The target is a macro domain-containing protein from a marine sediment metagenome, and the binder is a nanobody. The site spans several helices, a short strand and the loops beside them. Nothing here has been measured: the structures and the effects on binding all come from computation.

Target sequence: MREVKGNIWDFYDRGGWITIPTNGSTRNDGKAVMGRGLALQANQRFKGFAGGLGHFLKDHGNVSHVNYIYRAITFPVKHHWMDIADINLIEVSALTLPGILDRVELKEIYMVRVGCGNGKLDWKDVKPILEKYLDDRFIIVDKKGEEK

Starting nanobody: QVQLQESGGGLVQPGGSLRLSCAASGFTLSIDIVGWFRQAPGKEREFVAASYPRRGTTNYADSVKGRFTISTDNAKNTVYLQMNSLNSGDTAVYYCAAIRFRPVSPTSLGLAIYWGQGTQVTVSS

Co-folded model of the target and the binder:
Amino acid sequence: MREVKGNIWDFYDRGGWITIPTNGSTRNDGKAVMGRGLALQANQRFKGFAGGLGHFLKDHGNVSHVNYIYRAITFPVKHHWMDIADINLIEVSALTLPGILDRVELKEIYMVRVGCGNGKLDWKDVKPILEKYLDDRFIIVDKKGEEK
Amino acid sequence: QVQLQESGGGLVQPGGSLRLSCAASGFTLSIDIVGWFRQAPGKEREFVAASYPRRGTTNYADSVKGRFTISTDNAKNTVYLQMNSLNSGDTAVYYCAAIRFRPVSPTSLGLAIYWGQGTQVTVSS
Repeated sequence: MREVKGNIWDFYDRGGWITIPTNGSTRNDGKAVMGRGLALQANQRFKGFAGGLGHFLKDHGNVSHVNYIYRAITFPVKHHWMDIADINLIEVSALTLPGILDRVELKEIYMVRVGCGNGKLDWKDVKPILEKYLDDRFIIVDKKGEEK
Repeated sequence: QVQLQESGGGLVQPGGSLRLSCAASGFTLSIDIVGWFRQAPGKEREFVAASYPRRGTTNYADSVKGRFTISTDNAKNTVYLQMNSLNSGDTAVYYCAAIRFRPVSPTSLGLAIYWGQGTQVTVSS
């Protein structure tokens, strides 16, 4: 697992794949709740993303979804949008992610410090968990001035 | 229909060994991840071991690393967990899991997890 500083969207705009931290909640209209942080930014950029994710969550539960159109893989960090991030859910998401990259034959993917912004977790607690499962295909993007 | 059946659980003394087996049926395609999880009374289900068949790699929970070994026999569609140097903290129901990413649409994949029924392992003197 590698770490870099920068804006994850700069890596994305150059053709990179990204993960999007997500929760398991849907709105009354069936759309996924994507109201904050990178999830909000992704929903603003990606037409129909919350609708597609909401349908997926209803049928498959709070698990990872791969979107080839937007080069995005969802990374569940919360059970509900109101919760703090769940470290056990992050571990399950992290342990499955190498198999996802193996299946889609990705050589690299960019991630934020999952669960540490609006999720309220400390990176010192999350990083060791990610390092157990994530190899050097995984690049953590630490945005200067957004570390918390 | 996809089915997983665990066997090999039982009562064992501290320091002893057990080998769990998980027979898989109903799979027509390769599995992306195979693994073992466990659940002690009053606790959440926790990760134990995983195998990633495409790359041939494995991962283990810190609490079992060096004591447990996951392996597979593709000819028998069976996943094994060799458990050595068992202690009281290993007492739990052990679940086999098979994980696939399946097409959801022409442009997306989704995770599907298939669970076994569980087999009890009890470590007591």

Numbering runs sequentially along each chain, without an antibody scheme. The binder's CDR3 loop forms backbone hydrogen bonds with target S64, V66 and Y68, along the strand. CDR1, CDR2 and the framework meet the target helix bearing L95, T96 and R103. Each variant is made from the current lead, initially this design, and its changes are kept only if it ranks higher.

What do S108R and G110D do? In CDR3, S108 hydrogen-bonds to target H65, while G110 grazes target F56 and S64.

Prediction: The variant ranks lower. Binder D110 meets target F56 and bonds to H60, but the arginine gives up H65. Glycine may suit this part of the loop better than a residue with a side chain, though either change could be responsible.

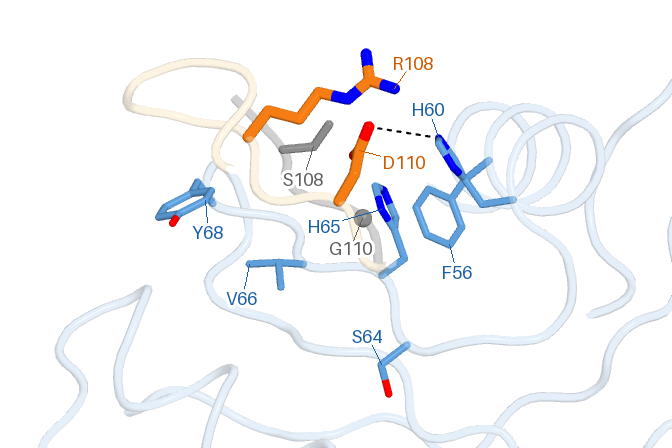
S108R and G110D near target F56, H60 and H65, with old side chains gray, new ones orange and target residues blue. Dashes in these pictures mark polar contacts in a single prediction; the text follows the consensus of the predictions, so the two can differ.

How do R54Y, N59I and G110E fare? In CDR2, R54 lies against target D102 and the like-charged R103, and N59 against target Y133. Binder G110 makes only glancing contact.

Prediction: They come out behind. The tyrosine removes a charge repulsion, the isoleucine keeps target Y133, and the glutamate bonds to target H60. However, binder L111 loses its backbone bond to target S64 and binder V104 leaves target F56, suggesting that CDR3 is displaced.

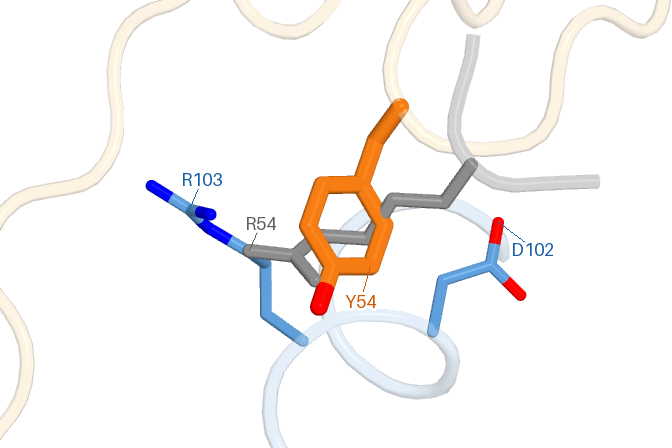
R54Y beside target D102 and R103.

What about F101R with S108Y in CDR3? Binder F101 rests on target S64 and I100, its backbone bonded to R103, and binder S108 bonds to target H65.

Prediction: A large loss, with no reliable model of the complex. Swapping a hydrophobic ring for a positive charge near target R103 is a plausible cause, although the bulky tyrosine may contribute.

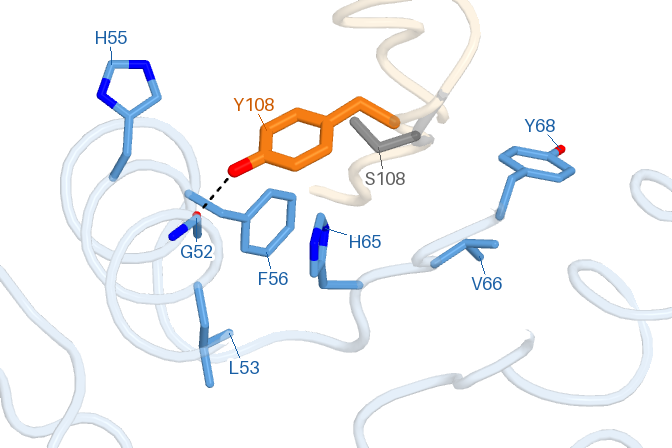
S108Y among target F56, H65, V66 and Y68.

What follows from R55F, L109P and G110N? In CDR2, R55 forms a salt bridge with target D102, close to R137. Binder L109 touches target V66 and Y68 and shares a backbone bond with V66; neighbouring G110 hardly reaches the target.

Prediction: This variant ranks far lower, and its placement is uncertain. Proline has no backbone NH and restricts the chain's shape, so it may disrupt pairing with the target strand.

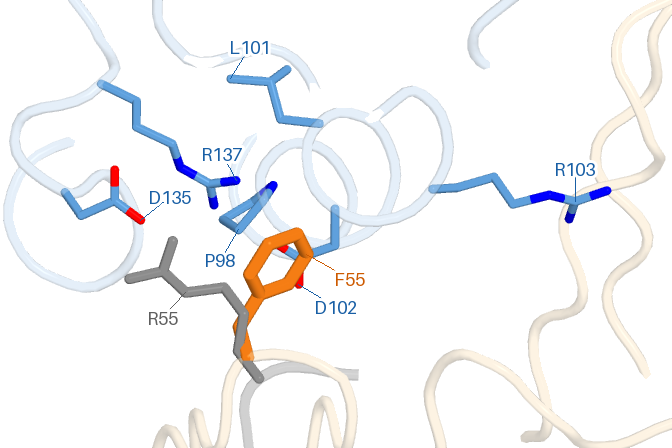
R55F near target D102 and R137, with the variant laid onto the earlier design's pose.

How does the binder respond to I99L and S108G? In CDR3, I99 brushes target T96, and S108 holds its bond to target H65.

Prediction: The ranking is about level, so neither change is kept. Leucine brushes target T96 much as isoleucine does, and glycine loses the H65 bond, which therefore seems dispensable.

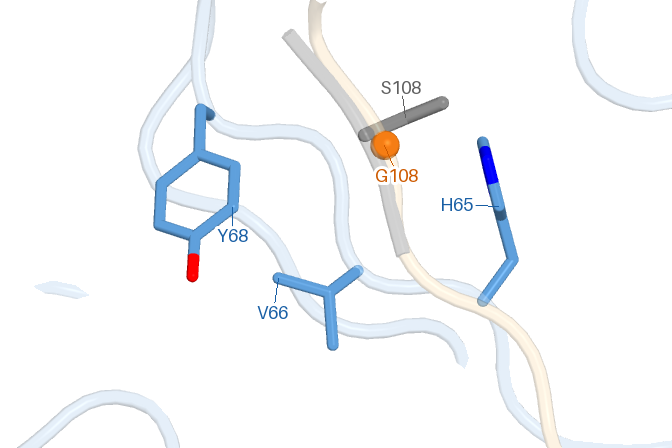
S108G beside target H65, V66 and Y68.

What happens with D32I and R55L? Both binder residues form salt bridges, D32 in CDR1 with target R103 and R55 with target D102.

Prediction: Little difference, and the current lead stays. Both bridges disappear: the isoleucine has no stable partner, and the leucine only skims target D102. These charge pairs may add little over contact with water, or shifted packing around target E91, V92 and L95 may compensate.

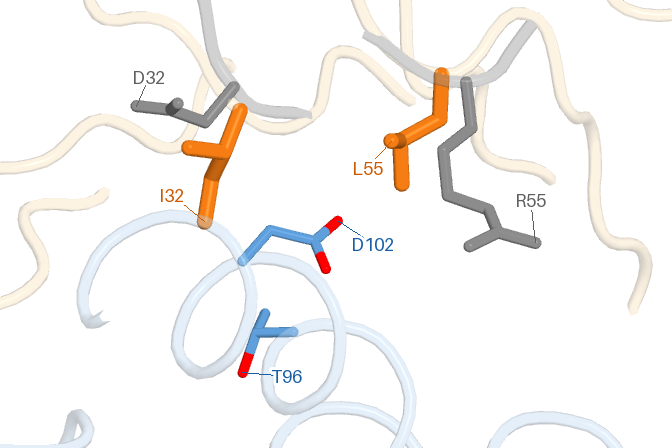
R55L and D32I with target T96 and D102, the old binder laid onto the new pose.

Where do D32Y, R54N and P103E leave the design? Binder D32 pairs with target R103, binder R54 lies against target D102 and R103, and P103 in CDR3 grazes that same arginine.

Prediction: It falls behind the current lead. None of the new residues holds a contact, and binder I33 comes away from target T96 and G99. A looser fit along this helix probably accounts for the predicted loss.

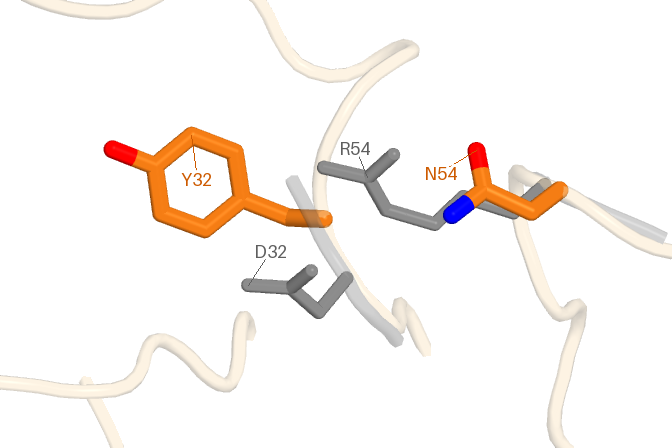
R54N and D32Y, with the old binder laid onto the new pose and no target residue near enough to draw.

What is the effect of Y52R, S108T and G110S? In CDR2, Y52 bonds to the backbone of target L95. Binder S108 bonds to target H65, and binder G110 skims target F56 and S64.

Prediction: A loss. The arginine preserves the backbone bond, the threonine meets target H65 and N67, and the serine meets target F56 and H60. These contacts offer no clear explanation, though replacing the glycine is again a suspect.

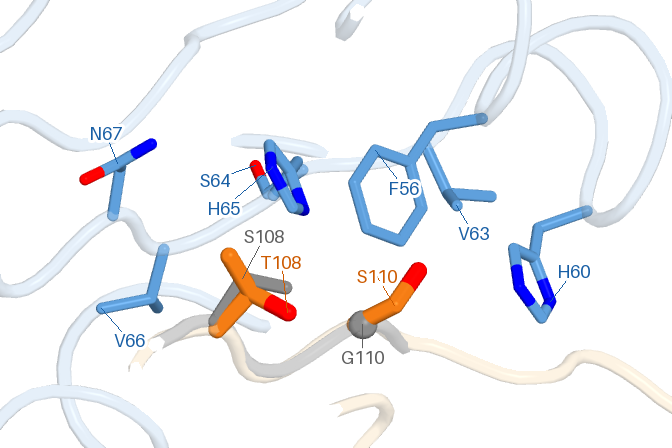
S108T and G110S with target F56, H60, H65 and N67.

How do T107F, L109V and G110I work together? Binder T107 and L109 pair through their backbones with target Y68 and V66, and between them touch target I69, V66 and Y68. Binder G110 sits lightly beside target F56.

Prediction: The combination ranks lower. Strand pairing survives and the isoleucine reaches target F56 and H60, but binder F101 loses its backbone bond to target R103. Every replacement of binder G110 accompanies a predicted loss, hinting that the loop needs glycine's small size or flexibility, though none is tested alone.

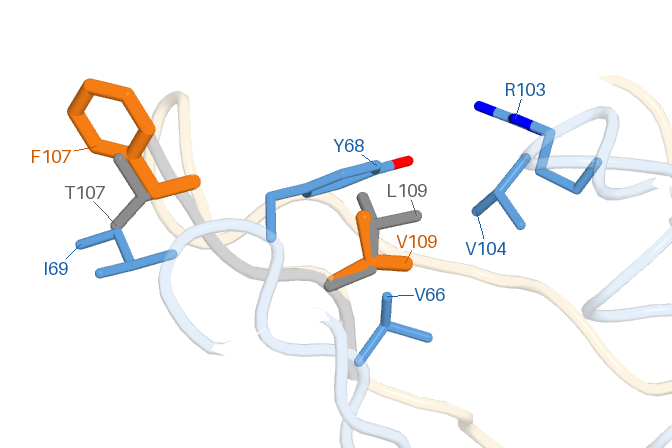
L109V and T107F with target V66, Y68 and I69.

What comes of S108V and L111D? Binder S108 bonds to target H65. In CDR3, L111 nestles against target V63 and T96, with a backbone bond to S64.

Prediction: The variant comes out far behind. Valine still touches target H65; aspartate keeps target V63 and the backbone bond but loses T96. Since binder position 108 tolerates losing its hydrogen bond, the likelier cost is putting a charge into a largely nonpolar spot.

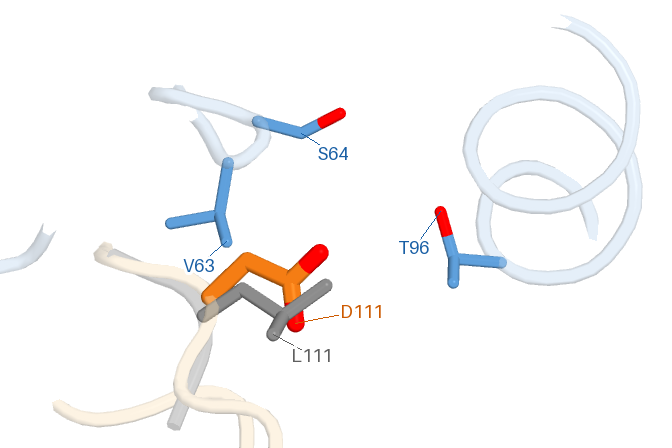
L111D with target V63, S64 and T96.

And I99L, L109V and L111Q? Binder I99 grazes target T96, binder L109 contacts target V66 and Y68, and binder L111 contacts target V63 and T96.

Prediction: These rank lower. The contacts persist, with binder L99 closer against target T96 and the glutamine adding a hydrogen bond to it. That bond may not repay the cost of burying a polar group, or valine may fill binder position 109 less well.

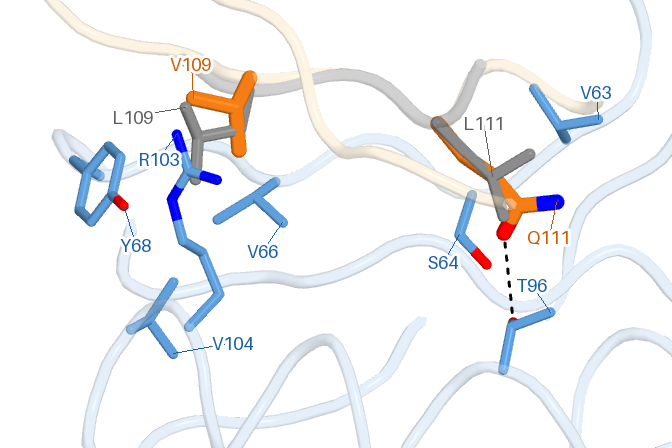
L111Q and L109V near target V63, V66, Y68 and T96.

What do D32F, I33G and S108D bring? In CDR1, D32 pairs with target R103 and I33 rests on target T96 and G99. Binder S108 bonds to target H65.

Prediction: The loss is large, and no dependable pose emerges. Glycine may strip away hydrophobic support at the helix and loosen CDR1, but the three effects cannot be separated.

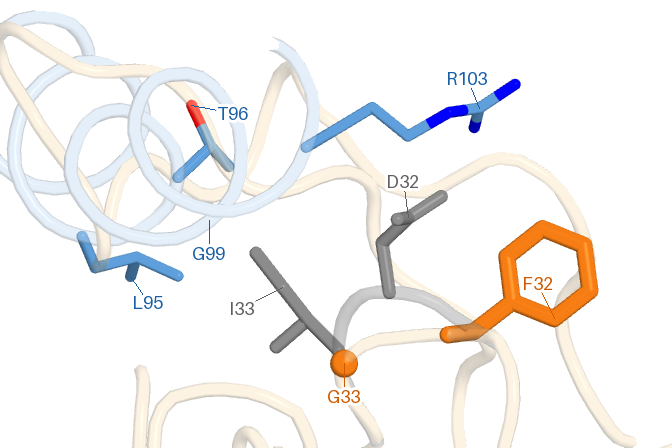
D32F and I33G near target T96, G99 and R103, with the variant laid onto the earlier design's pose.

How do S30N and V104L compare with the current lead? In CDR1, S30 has no lasting target contact, while V104 in CDR3 touches target F56.

Prediction: They come out ahead, and both are carried forward. The leucine spans target F56 and H60, and binder L111 now also reaches target I100. Binder N30 remains without a partner, so the longer hydrophobic side chain is the likelier source of the gain.

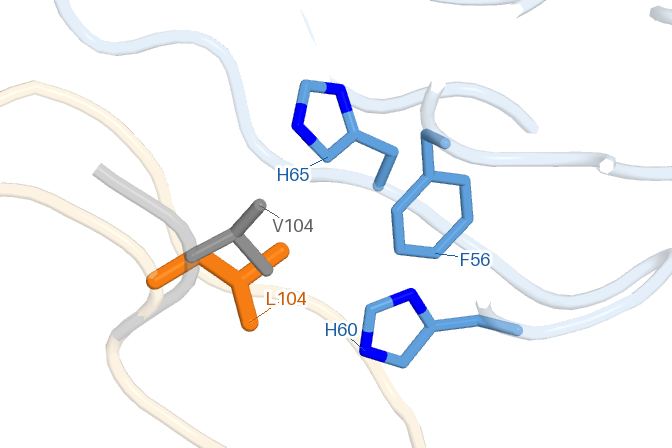
Binder V104L beside target F56, H60 and H65.

What happens with D32F, P103E and A112S? Binder D32 forms a salt bridge with target R103. In CDR3, P103 grazes that arginine and A112 grazes target H60.

Prediction: A gain, making this variant the current lead. Binder F32 lies on target T96 and G99, binder E103 takes over the bridge to target R103, and binder S112 bonds to target H60. Binder F101 loses its backbone bond. Target G99, having no side chain, plausibly leaves room for a ring. D32F and P103E each appear in an earlier losing variant, so their value seems to depend on the accompanying changes.

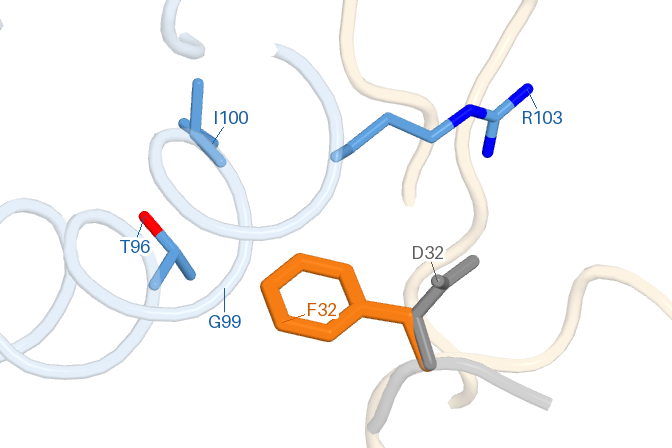
D32F with target T96, G99, I100 and R103.

What about Y52S, S108T and L109F? Binder Y52 bonds to the backbone of target L95. In the current lead, S108 only brushes target H65, V66 and Y68, while L109 touches target V66 and R103.

Prediction: The variant ranks higher, and all three changes are kept. Binder F109 retains the backbone bond and fits among target V66, Y68, I100, R103 and V104; the threonine meets target H65 and N67. Binder S52 loses contact, but binder A50 and N59 settle against target L95. The phenyl ring may fill the space between strand and helix, while the small serine may let CDR2 sit closer.

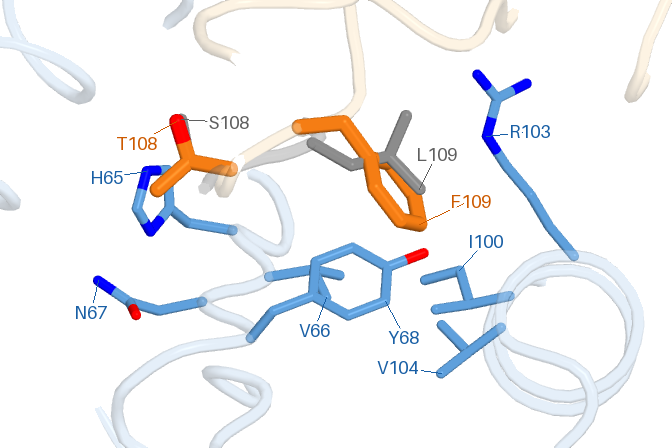
L109F and S108T among target H65, V66, N67, Y68, I100, R103 and V104.

How do L104N and F109L fare? Binder L104 covers target F56 and H60, and binder F109 reaches from target V66 and Y68 across to the helix.

Prediction: Roughly a tie, so the current lead stands. The leucine's reach shrinks to target V66 and R103. Meanwhile the asparagine and the backbone of binder L111 bond to target H60, and binder R102 forms a salt bridge with target D59. These polar contacts may offset the lost packing.

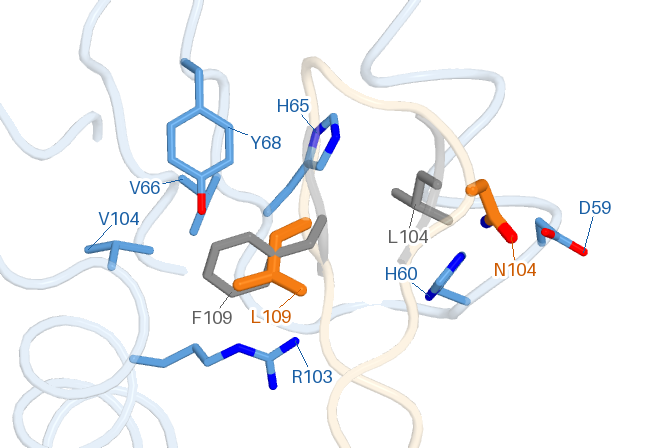
F109L and L104N near target D59, H60, V66 and R103.

What is the effect of I99Y and R102L? In CDR3, I99 lightly touches target T96, and R102 leans on target H60.

Prediction: The pair ranks lower and is not kept. Tyrosine reaches target V92 and T96, and leucine maintains contact with target H60. The contacts do not explain the loss.

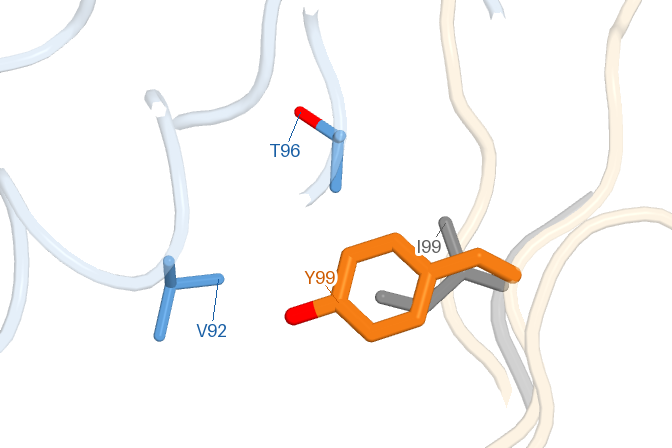
I99Y beside target V92 and T96.

The best design overall carries S30N, D32F, Y52S, P103E, V104L, S108T, L109F and A112S. It ranks far above the start in the prediction, with a confidently modelled interface.

Final nanobody: QVQLQESGGGLVQPGGSLRLSCAASGFTLNIFIVGWFRQAPGKEREFVAASSPRRGTTNYADSVKGRFTISTDNAKNTVYLQMNSLNSGDTAVYYCAAIRFRELSPTTFGLSIYWGQGTQVTVSS

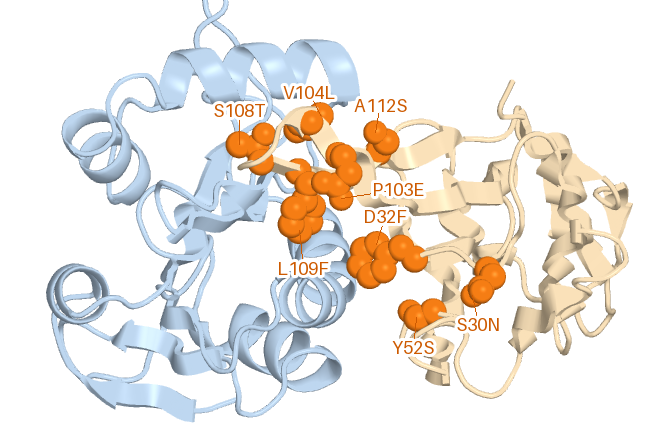
The whole final complex, with the target pale blue, the binder pale orange and side chains that differ from the start as orange spheres.

What does this target want from a binder?

The predictions favor a CDR3 whose backbone at positions 107, 109 and 111 pairs with target Y68, V66 and S64, surrounded by hydrophobic side chains. That means binder L111 against target V63 and T96, binder F101 against target I100, and phenylalanine, or perhaps leucine, at binder position 109. They also favor keeping binder G110, with binder L104 and S112 engaging the target's F56 and H60 patch. Threonine suits binder position 108, where a hydrogen bond appears optional.

Along the helix, the favored arrangement places binder F32, I33, F37 and F47 over the target surface from E91 to G99, with a small residue at binder position 52 and binder E103 pairing with target R103.

The predictions argue against charged or polar residues at binder position 111, proline or valine at 109, arginine at 101, glycine at 33 and any of the tested side chains at 110. Because every change comes with others, these preferences are inferences. Overall, the predictions favor extending hydrophobic packing while preserving the strand pairing, and an added hydrogen bond is no guarantee of a predicted gain.